# Side-chain replacements in a minibinder against a UPF0102 protein

An exposed β-strand poses a double chemical problem: its backbone needs hydrogen-bond partners in register, while the surrounding side chains need partners of matching shape and polarity. The UPF0102 protein CMH67_03955 from Rhodospirillales presents such a strand, flanked by largely nonpolar helical surfaces. The starting design, a 65-residue minibinder, pairs its second strand with it and brings its first strand and helices against the flanks.

Target sequence: MTSQQSRRHRQKWLRWAETLAVAALRLKGYRILRRNFRIPGGEIYIIACRRVTVVFIEVKARPDWVDAMALVSERQCWRIARAAEWFVMRHSEFADFDWRFAIVAVQPWSRPRHLPDAWRPAN

Starting binder: MRRRSRPAYVSVEIDAVRLPGGITVLILTATAPRSGMPPAAFLEDVFSDPDVRRRARRFLRRVRR

Computed backbone of the complex, before any changes:
């Protein structure tokens, strides 16, 4: 298999992962603003919003997002941050929104048996 | 066990969404503070935070089982 064929298979899988991530986000009430957002020195896979929150989303085609979190390098953090700041500066309607960042992992079927979990650091 | 400095994030939410065809989408969302902290430093703090990783692992075990 050539390196070009390998690139095409990864791109097809990323398109499927994007579609599934968008579906999941819409089920959670998000409205999709941008897909594959790119600027010089920055990129964000999905930008979405809900109420007064704008969310910048990285999608990983991995079995779990603990492993996906380990793959988010310092360089990728800088690229995501750069694109997020650029987006908000150009879209003043989001200037007072809360910013959220998300890792979305797409995995094969599993049996979910619990409610969402949330916490705050330090009280 | 109490942290002595405030983490860079306000909150973290972990969720799973089941889609048709046996697909599960896992979502970890972190809320950034409004304090003007650089977003890259915030992201690094979230993704390297042992508490975030520990809770994410616990949640994944529940979802997979």
């Amino acid at each position: 298999m050539t390196s070009q064929q390998s690139r095409r298979h990864r791109q097809k899988w990323l398109r499927w992962a994007e579609t599934l991530a968008v579906a999941a986000l819409r089920l959670k009430g998000y409205r999709i603003l941008r897909r594959n957002f790119r600027i010089p020195g920055g990129e964000i896979y999905i930008i979405a919003c809900r109420r007064v929150t704008v969310v910048f989303i990285e999608v990983k085609a991995r079995p779990d997002w603990v492993d996906a979190m380990a793959l988010v390098s310092e360089r990728q953090c800088w690229r995501i941050a750069r694109a997020a700041e650029w987006f908000v500066m150009r879209h003043s309607e989001f200037a007072d929104f809360d910013w959220r960042f998300a890792i979305v992992a797409v995995q094969p079927w599993s049996r979910p048996r619990h409610l969402p979990d949330a916490w705050r650091p330090a009280n | 066990m109490r942290r002595r400095s405030r983490p860079a994030y306000v909150s973290v939410e972990i969720d799973a969404v089941r889609l048709p065809g046996g697909i599960t989408v896992l979502i970890l969302t972190a809320t950034a503070p409004r304090s003007g902290m650089p977003p890259a430093a915030f992201l690094e703090d979230v993704f390297s935070d042992p508490d975030v990783r520990r809770r994410a692992r616990r949640f994944l075990r529940r979802v997979r089982r």

All structures and outcomes here are model predictions, and none has been checked by experiment. Each variant carries replacements in the binder and is compared with the reference, the best design up to that point.

## 1. Positions 13, 14 and 65

Replacing Glu13 to Leu, Ile14 to Val and Arg65 to Trp gives a poorer predicted binder. Position 13 loses its salt bridge to target Arg100, and position 14 its packing on target Trp65 and Trp119 and its backbone bond to Asp117. The binder's new tryptophan reaches target Gln107, Pro112 and Leu115, but the pose shifts, and this gain apparently does not offset the losses.

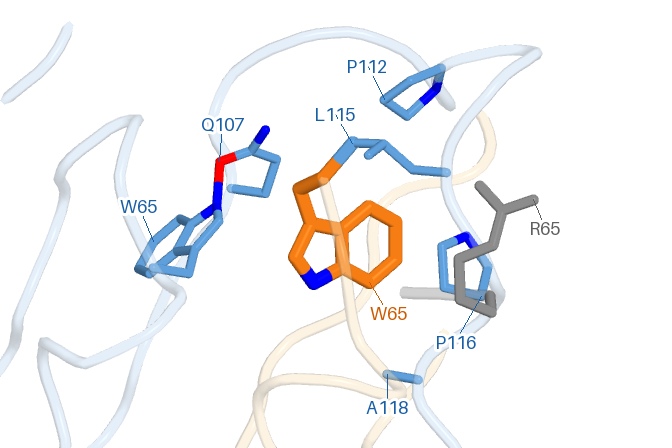
Arg65 to Trp near target Gln107, Pro112 and Leu115, with the old binder laid onto the new pose (old side chain gray, new orange, target residues blue). Each close-up shows one of several predicted models, with close polar atoms joined by dashes; the description keeps to bonds found in a majority of the models.

## 2. Positions 15 and 27

With Asp15 to Gly and Ile27 to Met, the variant ranks lower. Methionine keeps the contact with target Val104 and extends to Lys28, but glycine gives up the salt bridge to that lysine. Losing the charge pair is a plausible cause, as is glycine's flexibility within a strand.

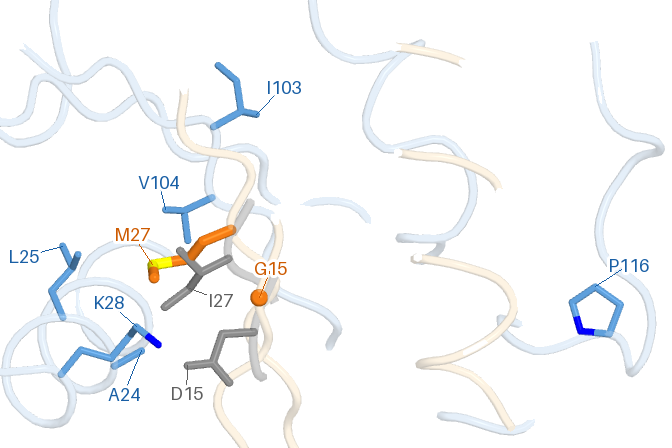
Ile27 to Met and Asp15 to Gly, with target Lys28, Val104 and Pro116.

## 3. Positions 24 and 55

Thr24 to Ile and Arg55 to Trp leave the ranking about level. Isoleucine retains the backbone bond to target Gln107 and adds packing on Trp109, whereas position 55 loses touch with target Trp119. The effects may cancel, or both may be small.

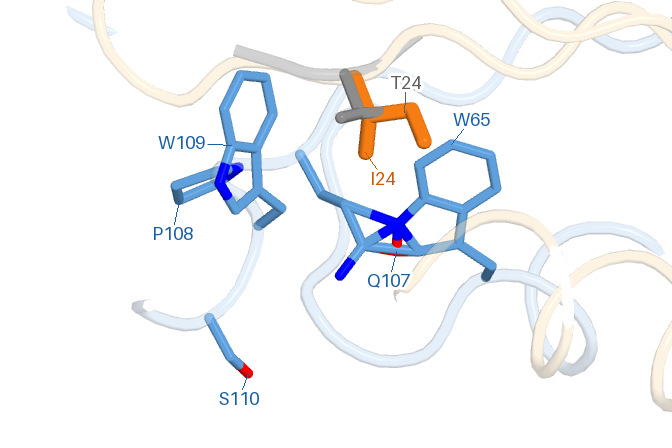
Thr24 to Ile, with target Gln107 and Trp109.

## 4. Positions 29 and 32

Thr29 to Ser with Ala32 to Tyr yields a better predicted binder. Serine hydrogen-bonds to target Arg100, where threonine only packed, and still touches Ala102. Tyrosine preserves the backbone bond and packing at target Trp99 while reaching Phe101, extending an aromatic cluster. Either could account for the gain, and both enter the reference.

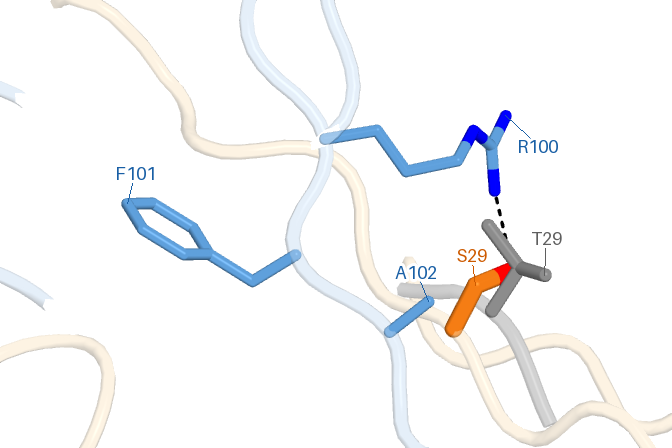
Thr29 to Ser, with target Arg100, Phe101 and Ala102.

## 5. Positions 17 and 43

The variant carrying Val17 to Trp and Leu43 to Phe ranks far lower. Although larger, each side chain reaches less of the target: position 17 loses target Leu27, and position 43 loses target Ala81. The pose also shifts, suggesting that at least one ring is too bulky for its site.

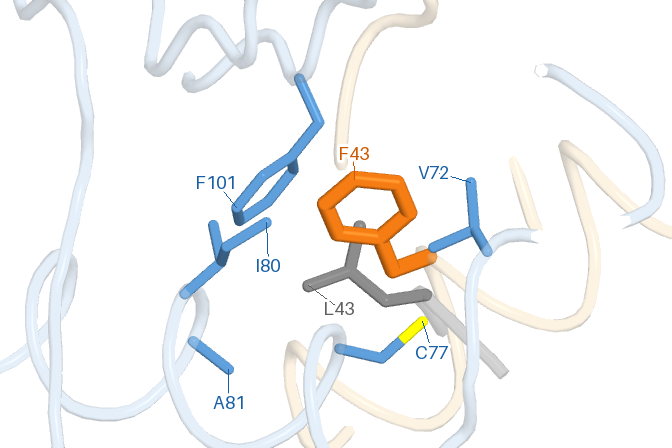
Leu43 to Phe, with target Cys77, Ile80, Ala81 and Phe101.

## 6. Positions 26 and 43

After Leu26 to Gly and Leu43 to Ile, the design ranks higher. Glycine keeps the backbone bond to target Ala105 but surrenders packing on Trp65 and Met69. Isoleucine meets the same target residues as leucine: Cys77, Ile80, Ala81 and Phe101. Binder Phe47 newly touches target Ala102, so the surfaces may settle differently, though the contacts do not clearly explain the gain. Both replacements are carried forward.

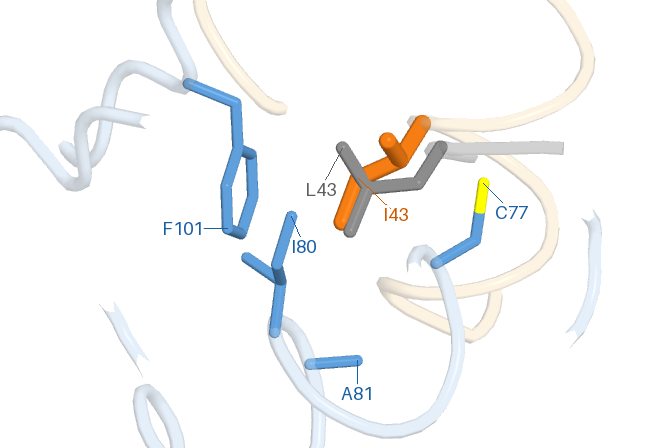
Leu43 to Ile, with target Cys77, Ile80, Ala81 and Phe101.

## 7. Positions 40, 43 and 53

Ala40 to Pro, Ile43 to Leu and Arg53 to Ala together make a much poorer predicted binder. Proline still touches target Trp78, but leucine now misses Ala81 and the shortened residue 53 leaves Ala70. Binder Ser29 also loses a backbone hydrogen bond to target Arg100. Leucine served at position 43 in earlier references, so it need not be the main cause.

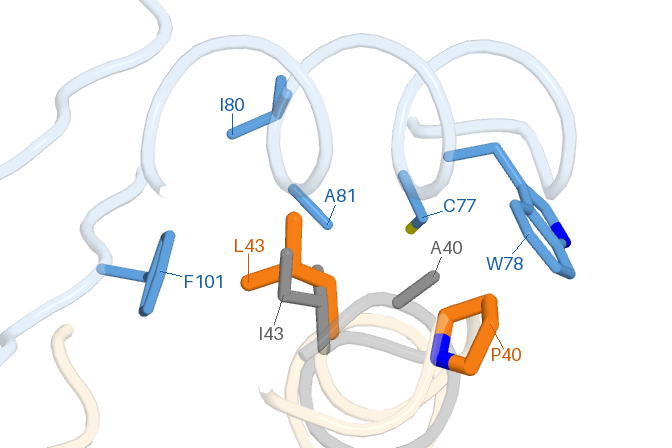
Ile43 to Leu and Ala40 to Pro, with target Trp78, Ile80 and Ala81.

## 8. Positions 30, 44 and 53

Combining Ala30 to Gly, Glu44 to Gln and Arg53 to Tyr lowers the ranking. Glutamine removes a like-charge approach to target Glu74, though it makes little contact itself, and tyrosine adds target Met69 to the Ala70 contact. Glycine keeps the backbone bond to target Phe101. These contacts do not explain the decline; a more flexible strand is one possibility.

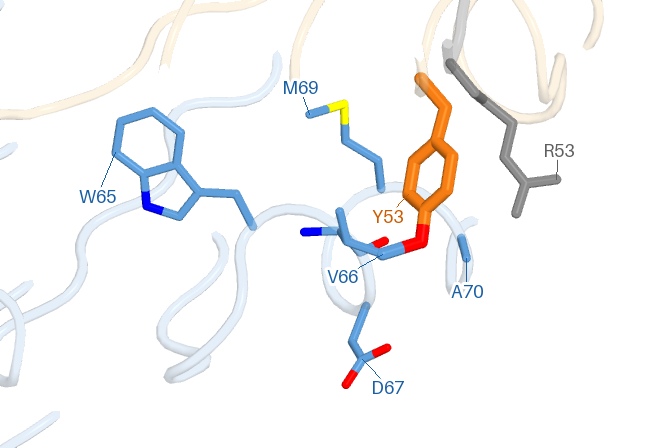
Arg53 to Tyr, with target Met69 and Ala70.

## 9. Positions 11, 27 and 43

Ser11 to Pro, Ile27 to Val and Ile43 to Arg produce a variant that ranks far lower. Position 11 had little contact to lose, and valine still meets target Val104. Arginine abandons target Ile80, Ala81 and Phe101, lying against Glu74 and Cys77 and bonding to the Val72 backbone. The pose shifts, probably because a charged group suits this nonpolar patch badly, although proline could also disturb the binder's first helix.

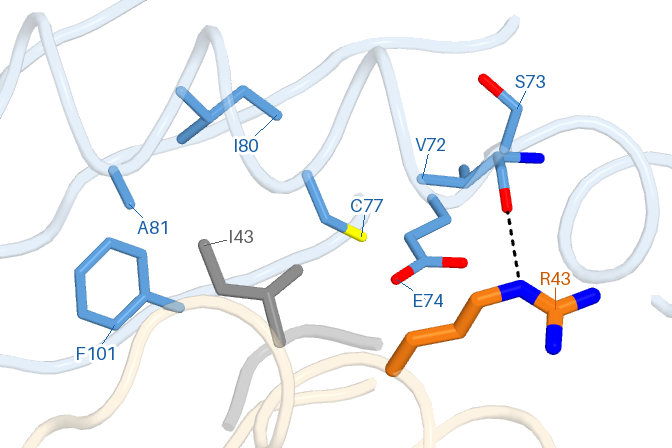
Ile43 to Arg, with target Val72, Glu74, Cys77 and Phe101.

## 10. Positions 30 and 40

A far poorer predicted binder results from Ala30 to Lys and Ala40 to Arg. The backbone bond to target Phe101 and the packing on target Trp78 both persist, so the contacts offer no clear explanation. Neither long, positive side chain gains a salt bridge, and crowding or loss of hydration may be the cost.

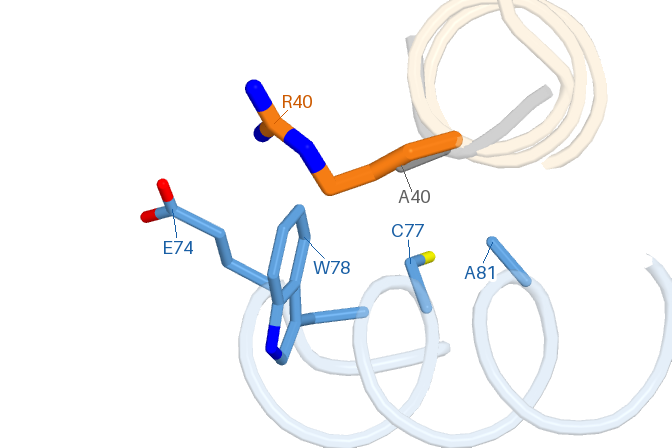
Ala40 to Arg, with target Cys77, Trp78 and Ala81.

## 11. Positions 19 and 57

Leu19 to Phe and Arg57 to Glu give a comparable predicted binder. The ring extends the contact with target Leu20 and Ala23 to Ala24 and Leu27, while binder Val17 loses the last of these. Glutamate still touches target Val66 but forfeits the salt bridge to Asp67. Gains and losses may balance, and the reference stands.

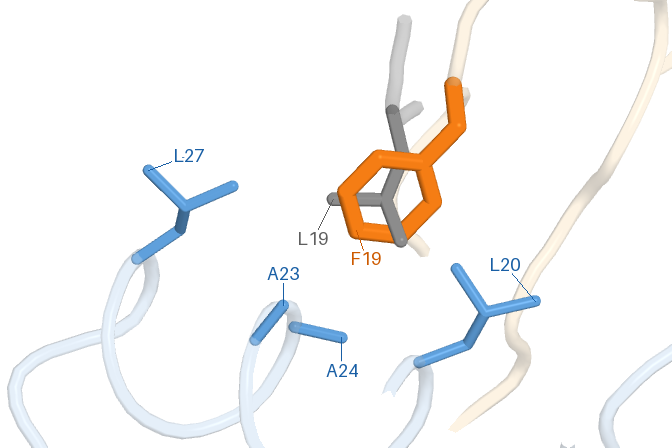
Leu19 to Phe, with target Leu20, Ala23, Ala24 and Leu27.

## 12. Positions 28, 47 and 53

With Leu28 to Ala, Phe47 to Tyr and Arg53 to Glu, the ranking falls sharply. Alanine retains its contacts with target Met69 and Ile103, but with less bulk. Tyrosine bonds to the target Ala102 backbone and reaches Val72, Cys77 and Ile80, yet leaves Phe101. Glutamate loses target Ala70 and only grazes Val66. The new hydrogen bond may not repay placing a hydroxyl among nonpolar groups, though no cause is isolated.

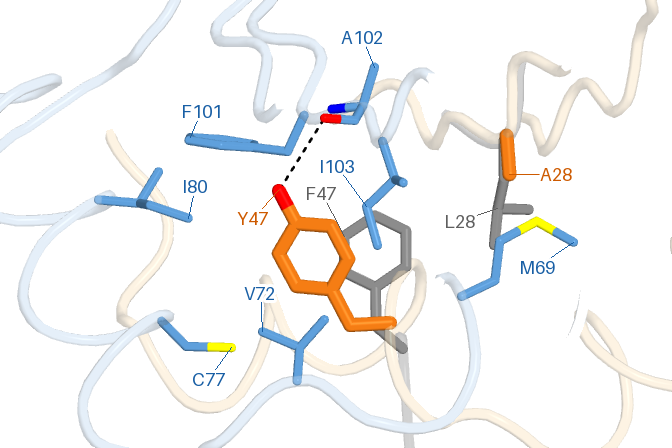
Phe47 to Tyr and Leu28 to Ala, with target Met69, Phe101, Ala102 and Ile103.

## 13. Positions 19, 28 and 60

Leu19 to Phe, Leu28 to Val and Leu60 to Ser make a better predicted binder. Phenylalanine again spans target Leu20, Ala23, Ala24 and Leu27. Valine, well suited to strands, preserves the contacts with target Met69 and Ile103. Serine keeps target Trp65 but releases Val66 and Met69, which binder Arg53 and Phe47 respectively now touch, while binder Ala16 gains target Trp65. Smaller side chains may permit this repacking. All three replacements join the reference, without separable credit.

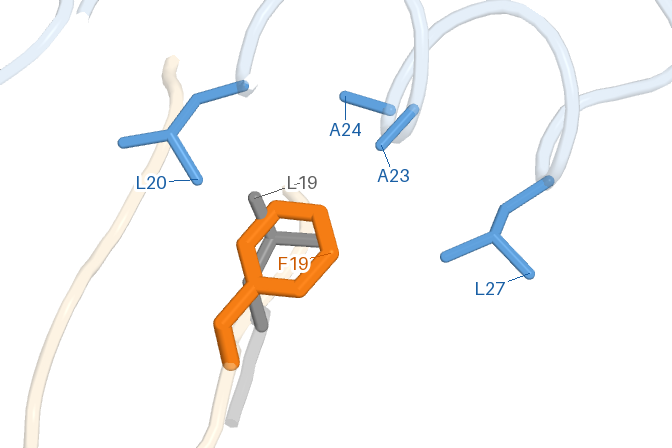
Leu19 to Phe in this variant, with target Leu20, Ala23, Ala24 and Leu27.

## 14. Positions 25 and 65

Val25 to His with Arg65 to Lys ranks far lower. Binder position 65 makes no stable contact in either form, which points toward the histidine. It keeps target Val106 but loses Leu20 and Ala24, suggesting that a polar ring fits badly between the target's helix and strand.

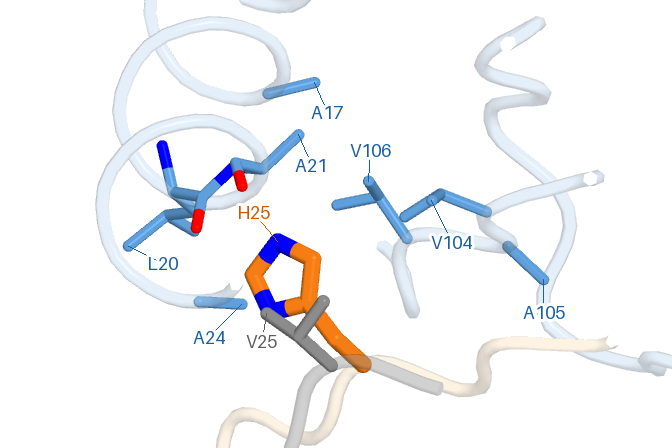
Val25 to His, with target Leu20, Ala24 and Val106.

## 15. Positions 13, 30 and 65

The combination of Glu13 to Gln, Ala30 to Asp and Arg65 to His is a poorer predicted binder. Glutamine reduces the salt bridge with target Arg100 to a neutral hydrogen bond. Aspartate keeps the backbone bond to target Phe101 without gaining a charge partner, and histidine stays free of the target. Either change in charge along the strands could contribute.

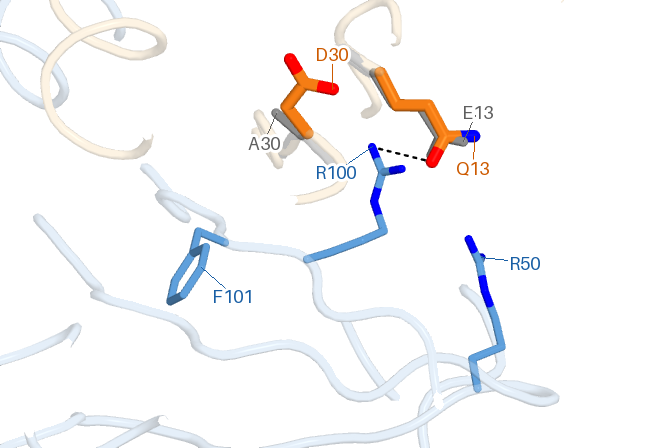
Glu13 to Gln and Ala30 to Asp, with target Arg100 and Phe101.

## 16. Positions 28, 30 and 57

Introducing Val28 to Tyr, Ala30 to Gly and Arg57 to Met lowers the ranking greatly. Glycine keeps its backbone bond, and methionine still touches target Val66. Tyrosine adds target Trp65, but the contacts recently gained by binder Ala16, Phe47 and Arg53 disappear. The ring may wedge the surfaces apart, and glycine may loosen the strand.

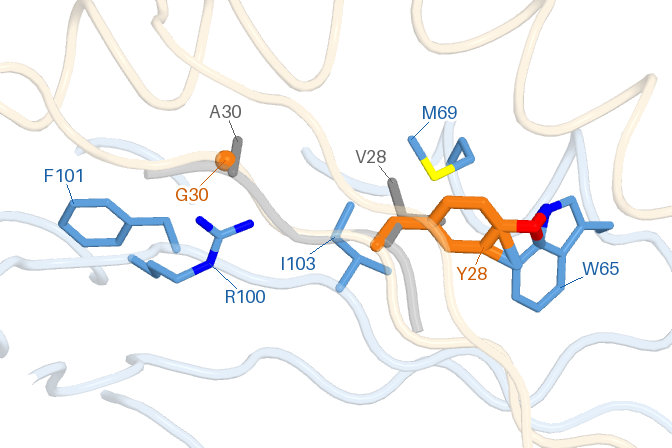
Val28 to Tyr and Ala30 to Gly, with target Trp65, Met69, Phe101 and Ile103.

## 17. Positions 24 and 57

Thr24 to Val and Arg57 to Glu leave the ranking essentially unchanged. Both threonine and valine only brush target Trp65, Ala105 and Gln107, while the contact of position 57 with target Val66 becomes marginal. Both sites appear peripheral, and neither replacement is kept.

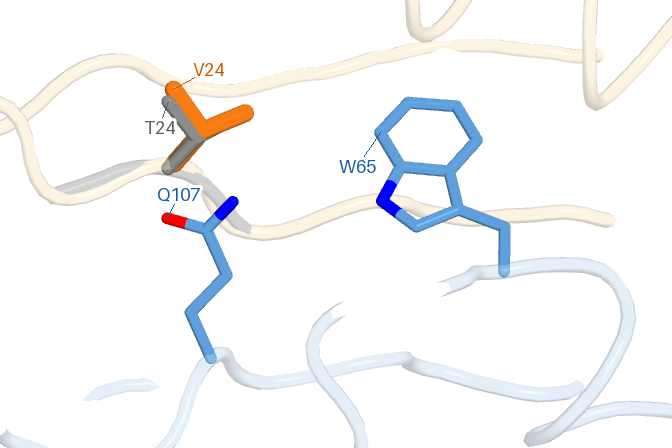
Thr24 to Val, with target Trp65 and Gln107.

## The resulting design

Variant 13 is the best overall. It ranks far higher than the start and has a confidently predicted interface, having acquired Phe19, Gly26, Val28, Ser29, Tyr32, Ile43 and Ser60.

Final binder: MRRRSRPAYVSVEIDAVRFPGGITVGIVSATYPRSGMPPAAFIEDVFSDPDVRRRARRFSRRVRR

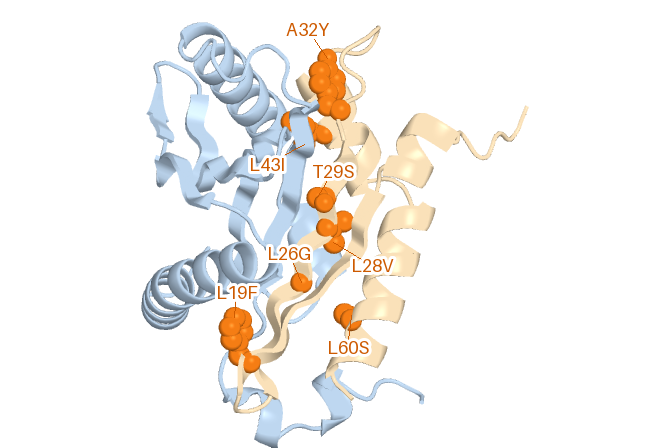
The final complex, with the target pale blue, the binder pale orange and side chains that differ from the start as orange spheres.

## What the predictions favor

The predictions favor a binder strand whose positions 26, 28, 30 and 32 pair with the backbone of target Ala105, Ile103, Phe101 and Trp99. The best design uses glycine, valine, alanine and tyrosine there. Every variant replacing binder Ala30 ranks lower, although always alongside other replacements.

Nonpolar packing flanks this strand. Binder Val17, Phe19 and Val25 cover the target helix from Leu20 to Lys28, while binder Ile43 and Phe47 lie beside target Phe101. Medium aliphatic side chains appear to suit positions 17, 25, 28 and 43, and a small residue is accommodated at 60.

The favored polar partners are binder Glu13 and Ser29 for target Arg100, and binder Asp15 for target Lys28. Binder Arg53, against target Val66, Met69 and Ala70, also seems worth keeping, whereas positions 24 and 57 appear tolerant. Since replacements come in groups, the cautions are inferences: avoid removing the salt bridges at 13 and 15, placing large rings at 17, 28 or 43, adding polar or charged groups at 25, 30, 43 or 47, and putting proline or arginine at 40.